The target is an archaeal protein of the HK97 gp10 phage protein family, and the sequence shown may cover just one of its domains.

Target sequence: MVKQISLDAWQVKHLTDLLAKGSEAATKTGRPIVLYRQTVEEENDCYEEIVCTITDGYVIEQTVTSGGVLPPSFGQQRVFAVEKYPQELLKKSRDRFLELIDLLEEQLG

The binder is a nanobody (VHH) with this starting sequence: EVQLVESGGGLVQPGGSLRLSCAASGFFSIQDAMSWVRQAPGKGLEWVATIIELLQRIDYVDSVKGRFTISRDNAKKSLYLQMNSLRAEDTAVYYCAKGPITNGGGNYDYRGQGTLVTVSS

Predicted structure:
Amino acid sequence: MVKQISLDAWQVKHLTDLLAKGSEAATKTGRPIVLYRQTVEEENDCYEEIVCTITDGYVIEQTVTSGGVLPPSFGQQRVFAVEKYPQELLKKSRDRFLELIDLLEEQLG
Amino acid sequence: EVQLVESGGGLVQPGGSLRLSCAASGFFSIQDAMSWVRQAPGKGLEWVATIIELLQRIDYVDSVKGRFTISRDNAKKSLYLQMNSLRAEDTAVYYCAKGPITNGGGNYDYRGQGTLVTVSS
């Protein structure tokens, strides 16, 4: 008997496996892997950027601002275990979820 | 115990180059922002550059963009500042600093003793 897994369930497991490979690669090199960047807001002398990275078993979404004469400031941070992030991302944005699979397949093979 | 030790300062002519190093002992997390700040004679501290390894993000004060390059080596627990095209106004004691630096409220108490850079003919 062949069990069928829904496309979404298979893709969640696939992204989880890719993120696990990314976490391992980040650990070996000592450098996190950037999953995406997004400008959230831009005003006169500063703007906000959300940066999502993976390192050491975690996916971290961090808001940071910058200005020309001021150091960057940290805003909100969200931290996810690698095995939890794919489902959370799928709930928020299927487009971003699929883009991340494509990115990691290209980057990690 | 966390200690930061800067080195590599010296006397250099305008247009010259220097490479500063900062060695950390103790904890050195990729989640920490690492910065260079400087203090010119008779002046307050000025932020120069920050590297946030977790985010692969680097920011510079406008006056040094294109001339200075910050980098870090996590295995050696070291931070670097490559300074090119040096100018008289770059003369200062340079400090490396660890931890979050926010809008005007950054805490530089986690810094080393500094290394003097003098740019003069």
């Amino acid at each position: 008997m062949v069990k069928q897994i829904s496309l979404d369930a298979w893709q969640v497991k696939h992204l989880t496996d890719l993120l696990a490979k990314g976490s391992e690669a980040a650990t070996k090199t000592g450098r996190p892997i950037v999953l995406y960047r997004q400008t959230v807001e831009e005003e006169n002398d500063c703007y906000e950027e959300i940066v999502c990275t993976i390192t050491d078993g975690y996916v971290i979404e961090q808001t940071v601002t910058s200005g020309g004469v001021l150091p960057p400031s940290f805003g909100q941070q969200r931290v996810f275990a690698v095995e939890k992030y794919p489902q959370e991302l799928l709930k928020k944005s299927r487009d971003r979820f699929l883009e991340l699979i494509d990115l990691l397949e290209e980057q990690l093979g | 115990e966390v200690q930061l030790v800067e080195s590599g300062g010296g006397l250099v002519q305008p247009g010259g180059s220097l490479r500063l190093s900062c060695a950390a002992s103790g904890f050195f997390s990729i989640q920490d922002a690492m910065s260079w700040v400087r203090q010119a004679p008779g002046k307050g501290l000025e932020w120069v550059a920050t590297i946030i390894e977790l985010l692969q993000r680097i920011d510079y004060v406008d006056s040094v963009k294109g001339r200075f390059t910050i980098s870090r080596d996590n295995a050696k627990k070291s931070l670097y500042l490559q300074m090119n095209s040096l100018r008289a106004e770059d003369t200062a004691v340079y400090y490396c600093a660890k931890g979050p630096i926010t809008n005007g409220g950054g805490n530089y108490d986690y810094r080393g003793q500094g290394t003097l850079v003098t740019v003069s003919s």

The site on the target combines strands and loops. The strands supply nonpolar side chains such as V34, V51, I60, V64 and F74, alongside the charged or polar R37, E49, Q62, S66 and Q77. The loops contribute R31, P32 and the stretch from G67 to P72. Residues are numbered sequentially along each chain, not by an antibody scheme. All structures and outcomes here are computed predictions, untested by experiment.

Each variant is made from the parent sequence, meaning the best design up to that point, and is compared with it.

Binder P100, in CDR3, has no consistent contact with the target. What does P100R do?

Prediction: The variant scores above the starting design and becomes the parent sequence. R100 has no consistent target contact either. Elsewhere, binder A33 now rests against target F74 and binder I101 against target Q62, while binder D59 loses contact with target P72. The benefit may be indirect, perhaps because removing a rigid proline lets CDR3 settle differently.

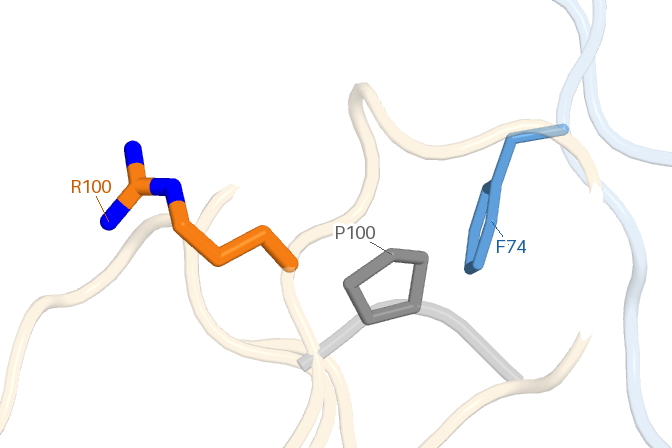
P100R is shown with target F74, with the old side chain in gray, the new one in orange and the target in blue. Here and below, any dashes link polar atoms that lie close in one sampled model; the discussion ignores those that don't recur across predictions.

In CDR2, binder R57 forms a salt bridge with target E49, lies against V64 and hydrogen-bonds to S66. How does R57Y compare?

Prediction: Computed binding is about the same, and the parent sequence is kept. Y57 gives up the polar interactions but retains target V64 and reaches P72. Binder V61 gains contact with target V69, while binder L55 loses target V64. Packing by the aromatic ring may offset the missing salt bridge and hydrogen bond.

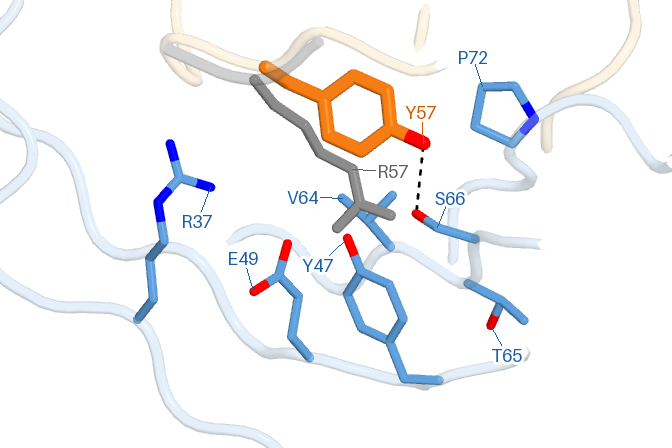
R57Y is shown with target E49, V64, S66 and P72.

Binder N107, in CDR3, hydrogen-bonds to the backbone of target P72. What follows from lengthening it with N107Q?

Prediction: The variant scores roughly level with the parent sequence and is not carried forward. Q107 has no lasting target contact, and binder I101 loses its contact with target Q62. The hydrogen bond from N107 therefore seems to contribute little.

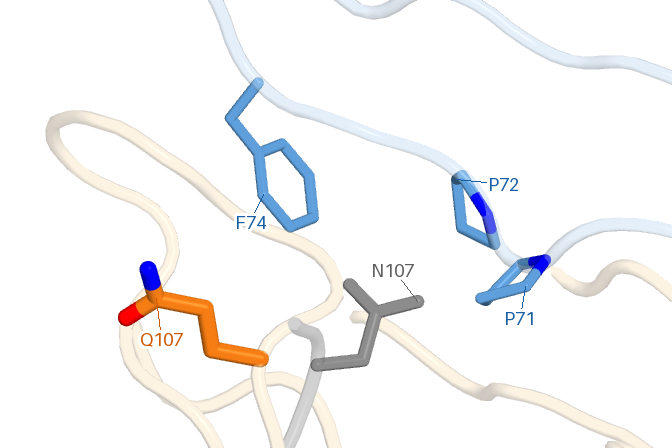
N107Q appears beside target P71, P72 and F74.

What is the effect of R57P, which puts proline in place of the CDR2 arginine that meets target E49, V64 and S66?

Prediction: This variant is a far poorer predicted binder, so R57 stays. It cannot be placed reliably on the target, leaving its contacts unknown. Proline restricts the backbone, lacks an amide hydrogen and has less reach than arginine or tyrosine, so it may both distort CDR2 and give up the packing against target V64.

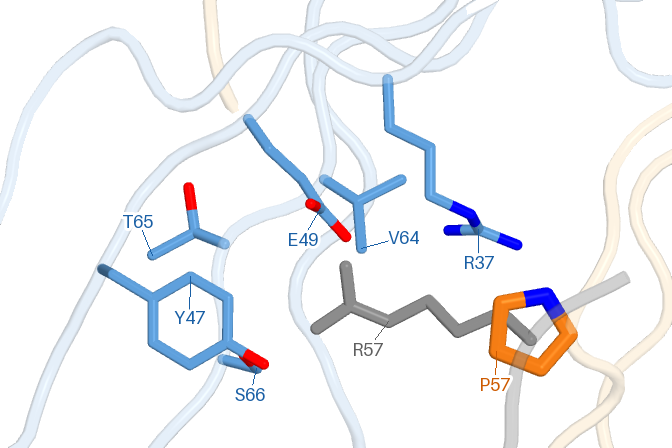
R57P is drawn with target Y47, E49, V64 and S66.

R57D reverses the charge of the same binder residue, the salt-bridge partner of target E49. How does it fare?

Prediction: Computed binding goes down sharply, and the substitution is dropped. No dependable bound arrangement emerges. Since tyrosine is tolerated, loss of the salt bridge alone is an unlikely cause. Aspartate probably brings a negative charge near target E49 while being too short to cover V64.

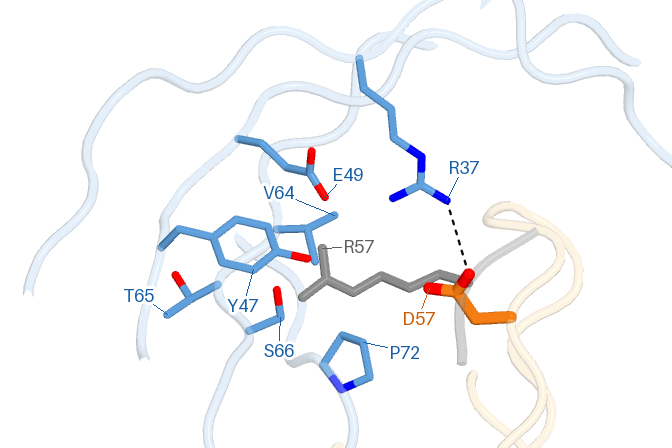
R57D is shown among target R37, E49, V64 and S66.

Binder E53, in CDR2, makes a salt bridge with target R31. What happens with the nonpolar substitution E53V?

Prediction: The predicted effect is negative, and E53 is retained. V53 sits against target P32, but the salt bridge is gone and binder L55 no longer touches target V64. A small nonpolar contact apparently does not make up for the charge pairing at this loop.

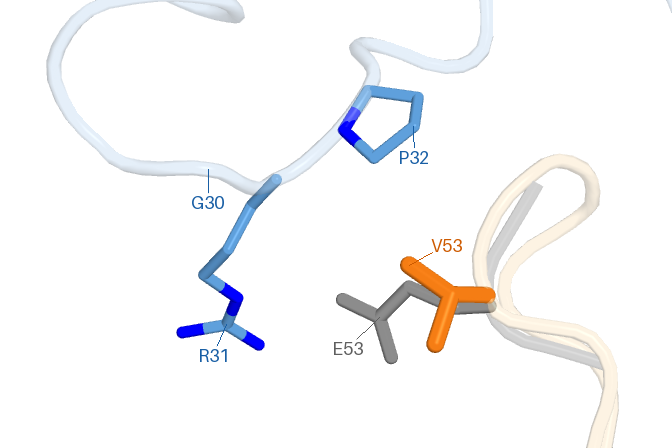
E53V appears with target G30, R31 and P32.

The side chain of binder L55, in CDR2, nestles against target V51, Q62 and V64, while a backbone hydrogen bond links it to target R37. What does L55D do?

Prediction: The variant scores far below the parent sequence and is set aside. Its position on the target is uncertain. A likely reason for the drop is the cost of pulling a charged group out of water and into a largely nonpolar patch that leucine fills well.

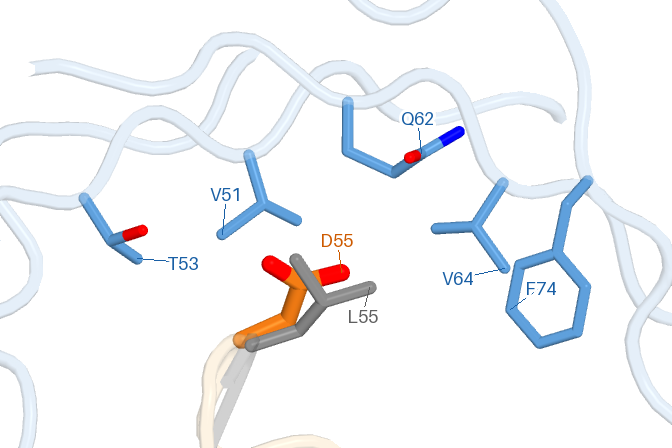
L55D is overlaid on the parent pose, with target V51, Q62 and V64.

Binder I52, also in CDR2, leans on target F74. How does the larger, aromatic side chain of I52Y perform?

Prediction: It underperforms in silico by a wide margin, and I52 stays. No trustworthy complex is obtained. Although aromatic rings often pair well, the space beside target F74 may suit a compact aliphatic group and leave no room for a ring bearing a polar hydroxyl.

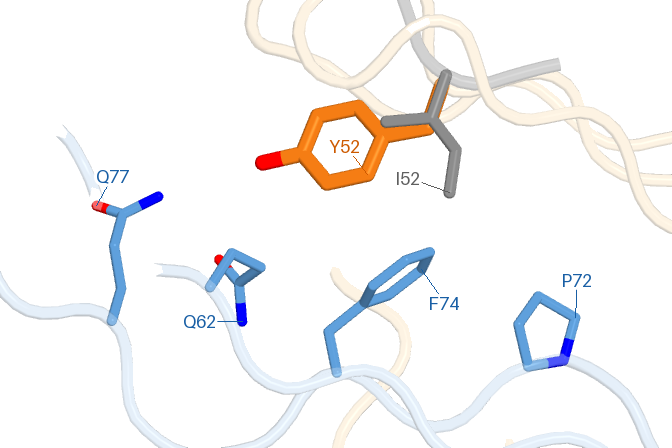
I52Y is drawn with target Q62, P72, F74 and Q77.

N107V removes the CDR3 amide that hydrogen-bonds to the backbone of target P72. What is the result?

Prediction: The predicted effect is about neutral, leaving the parent sequence as it is. V107 contacts target F74 instead. Together with N107Q, this suggests that neither the hydrogen bond nor the new packing matters much at this position.

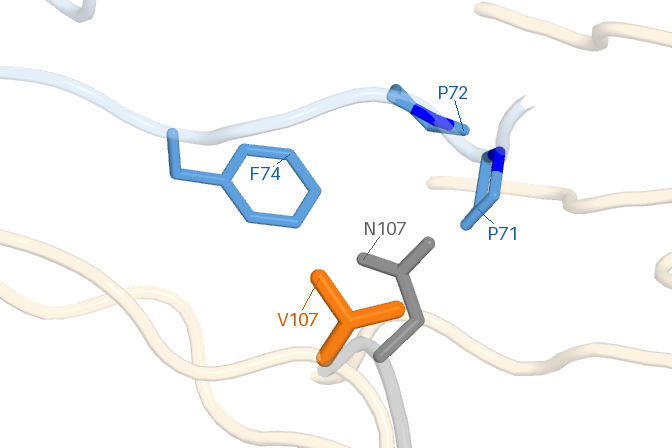
N107V is shown near target P71, P72 and F74.

Binder N103, in CDR3, only grazes target F74 in the parent sequence. What comes of removing its side chain with N103G?

Prediction: Computed binding hardly changes, and the substitution is not adopted. G103 makes no persistent contact with the target, and the asparagine's glancing contact seems dispensable.

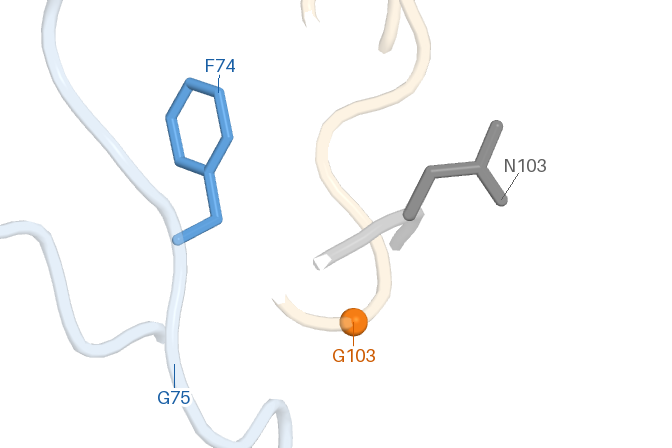
N103G is shown with target F74 and G75, with the parent binder overlaid on the variant's pose.

I52E places a carboxylate where the CDR2 isoleucine meets target F74. How does this variant score?

Prediction: It falls far below the parent sequence and is discarded. No binding geometry can be assigned with confidence. Burying a charge against phenylalanine is probably unfavorable, and the tyrosine result suggests that both size and nonpolar character matter at binder position 52.

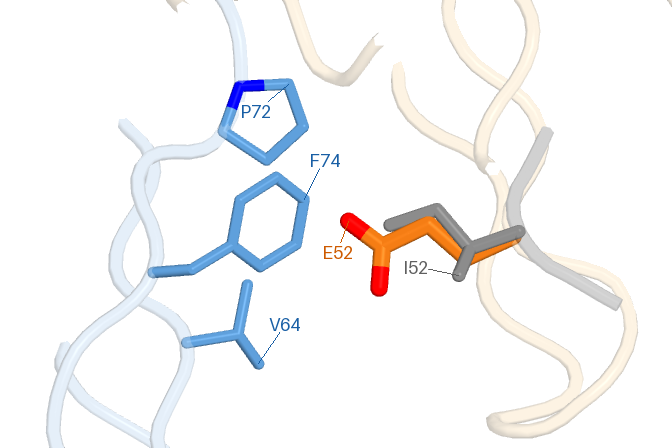
I52E is overlaid on the parent pose, with target V64, P72 and F74.

Binder G104, in CDR3, lightly brushes target F74. What does adding a side chain through G104L do?

Prediction: The variant is a poorer predicted binder, so glycine remains. L104 makes only marginal contact with target F74 and G75, and binder D59 regains target P72. These contacts do not explain the decline, though the loop may need glycine's backbone freedom.

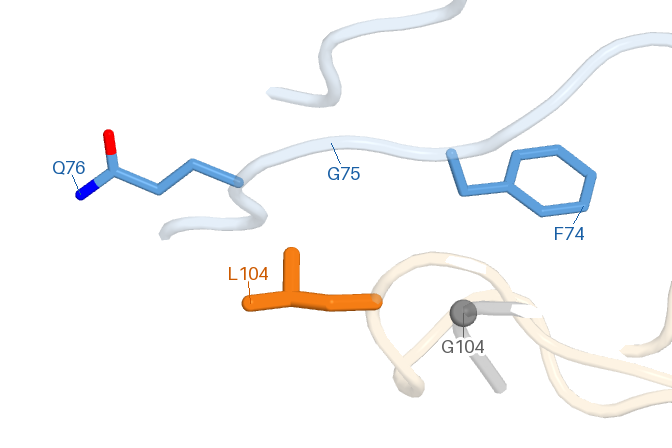
G104L appears alongside target F74, G75 and Q76.

L55G removes the CDR2 side chain that lies against target V51, Q62 and V64, at a position with a backbone hydrogen bond to target R37. What is the effect?

Prediction: Computed binding goes down steeply, and L55 is kept. The variant has no well-defined placement on the target. Because glycine adds no charge, the result suggests that leucine's nonpolar bulk matters in itself, although extra loop flexibility could also contribute.

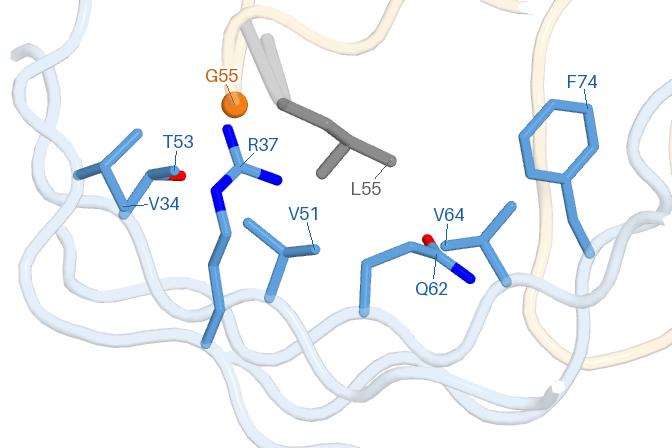
L55G is overlaid on the parent pose, with target R37, V51, Q62 and V64.

In CDR1, binder I30 rests on target P32. How does the more flexible I30M compare?

Prediction: The two perform about equally in silico, and the parent sequence stands. M30 keeps the contact with target P32, and binder Q31 gains a hydrogen bond to target Q77. Either nonpolar side chain seems adequate against the proline ring.

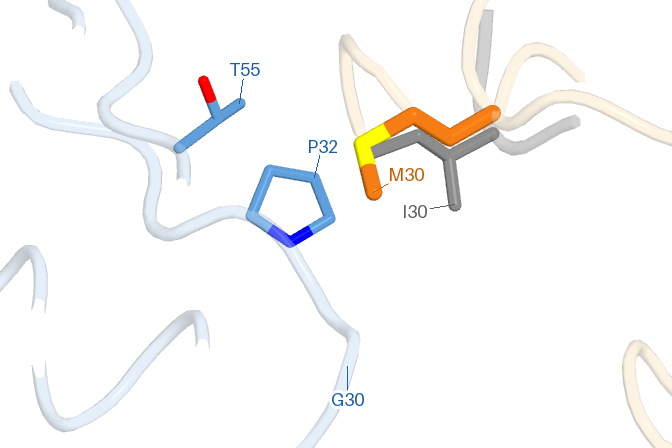
I30M is drawn with target G30, P32 and T55.

Binder A33, in CDR1, touches target F74 with its methyl group. What happens with A33Y?

Prediction: The variant is a far better predicted binder and becomes the parent sequence, with R100 retained. Y33 also lies against target F74. Binder Q31 gains a hydrogen bond to target Q77, and binder D59 and V61 pick up contacts with target P72 and V69, respectively. The ring probably covers more of F74 than alanine can. Each of the other added contacts also appears in an earlier variant that brings no gain, which points toward the tyrosine's own packing.

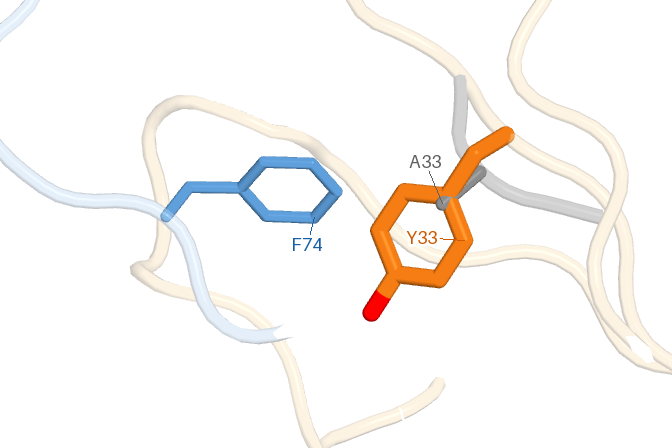
A33Y is shown with target F74.

Glutamate reaches farther than aspartate. How does L55E fare in place of the CDR2 leucine that contacts target V51, Q62 and V64?

Prediction: The predicted effect is strongly negative, and the parent sequence is unchanged. The modelled complex is too uncertain to reveal new contacts. Like aspartate and glycine, glutamate presumably cannot supply the nonpolar surface that leucine offers this patch.

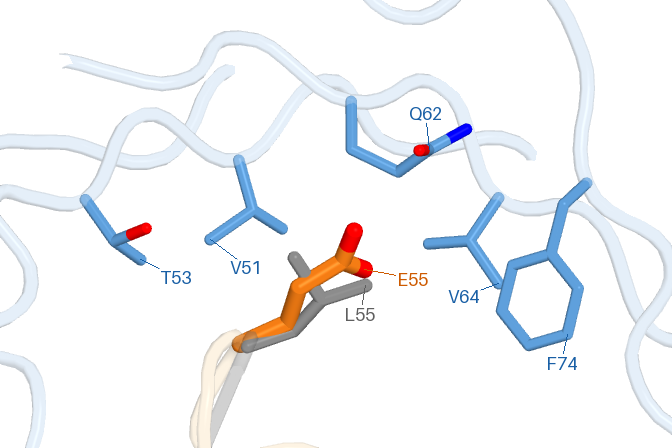
L55E is overlaid on the parent pose, with target V51, T53, Q62 and V64.

The best design overall carries A33Y and P100R. It scores far above the starting design, and its interface is predicted with confidence.

Final sequence: EVQLVESGGGLVQPGGSLRLSCAASGFFSIQDYMSWVRQAPGKGLEWVATIIELLQRIDYVDSVKGRFTISRDNAKKSLYLQMNSLRAEDTAVYYCAKGRITNGGGNYDYRGQGTLVTVSS

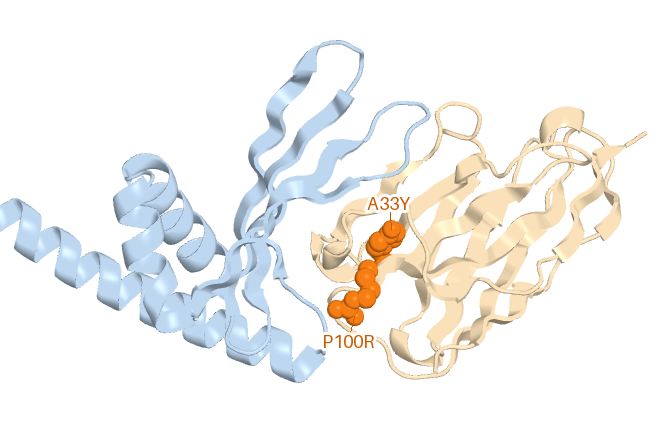
The whole final complex shows the target in pale blue and the binder in pale orange, with the side chains from A33Y and P100R as orange spheres.

For this target, the predictions favor a binder that fits closely against the nonpolar parts of the strands. Target F74 is best served by tyrosine at binder position 33 together with a compact isoleucine at 52, and the patch around target V51 and V64 calls for a hydrophobic side chain such as leucine at binder position 55. Glutamate is favored over valine at 53, where it pairs with target R31. Position 57 accepts arginine or tyrosine, both long enough to lie on target V64. Binder framework residue W47 covers the target loop from V69 to P72, although no variant tests its importance.

In CDR3, the predictions prefer arginine to proline at 100 and glycine to leucine at 104, possibly for reasons of loop shape. In the final model, binder G104 shares a backbone hydrogen bond with target F74. Binder positions 30, 103 and 107 tolerate the substitutions tried. The changes to avoid most are a negative charge at 52, 55 or 57, a bulky ring at 52, loss of the side chain at 55 and proline at 57.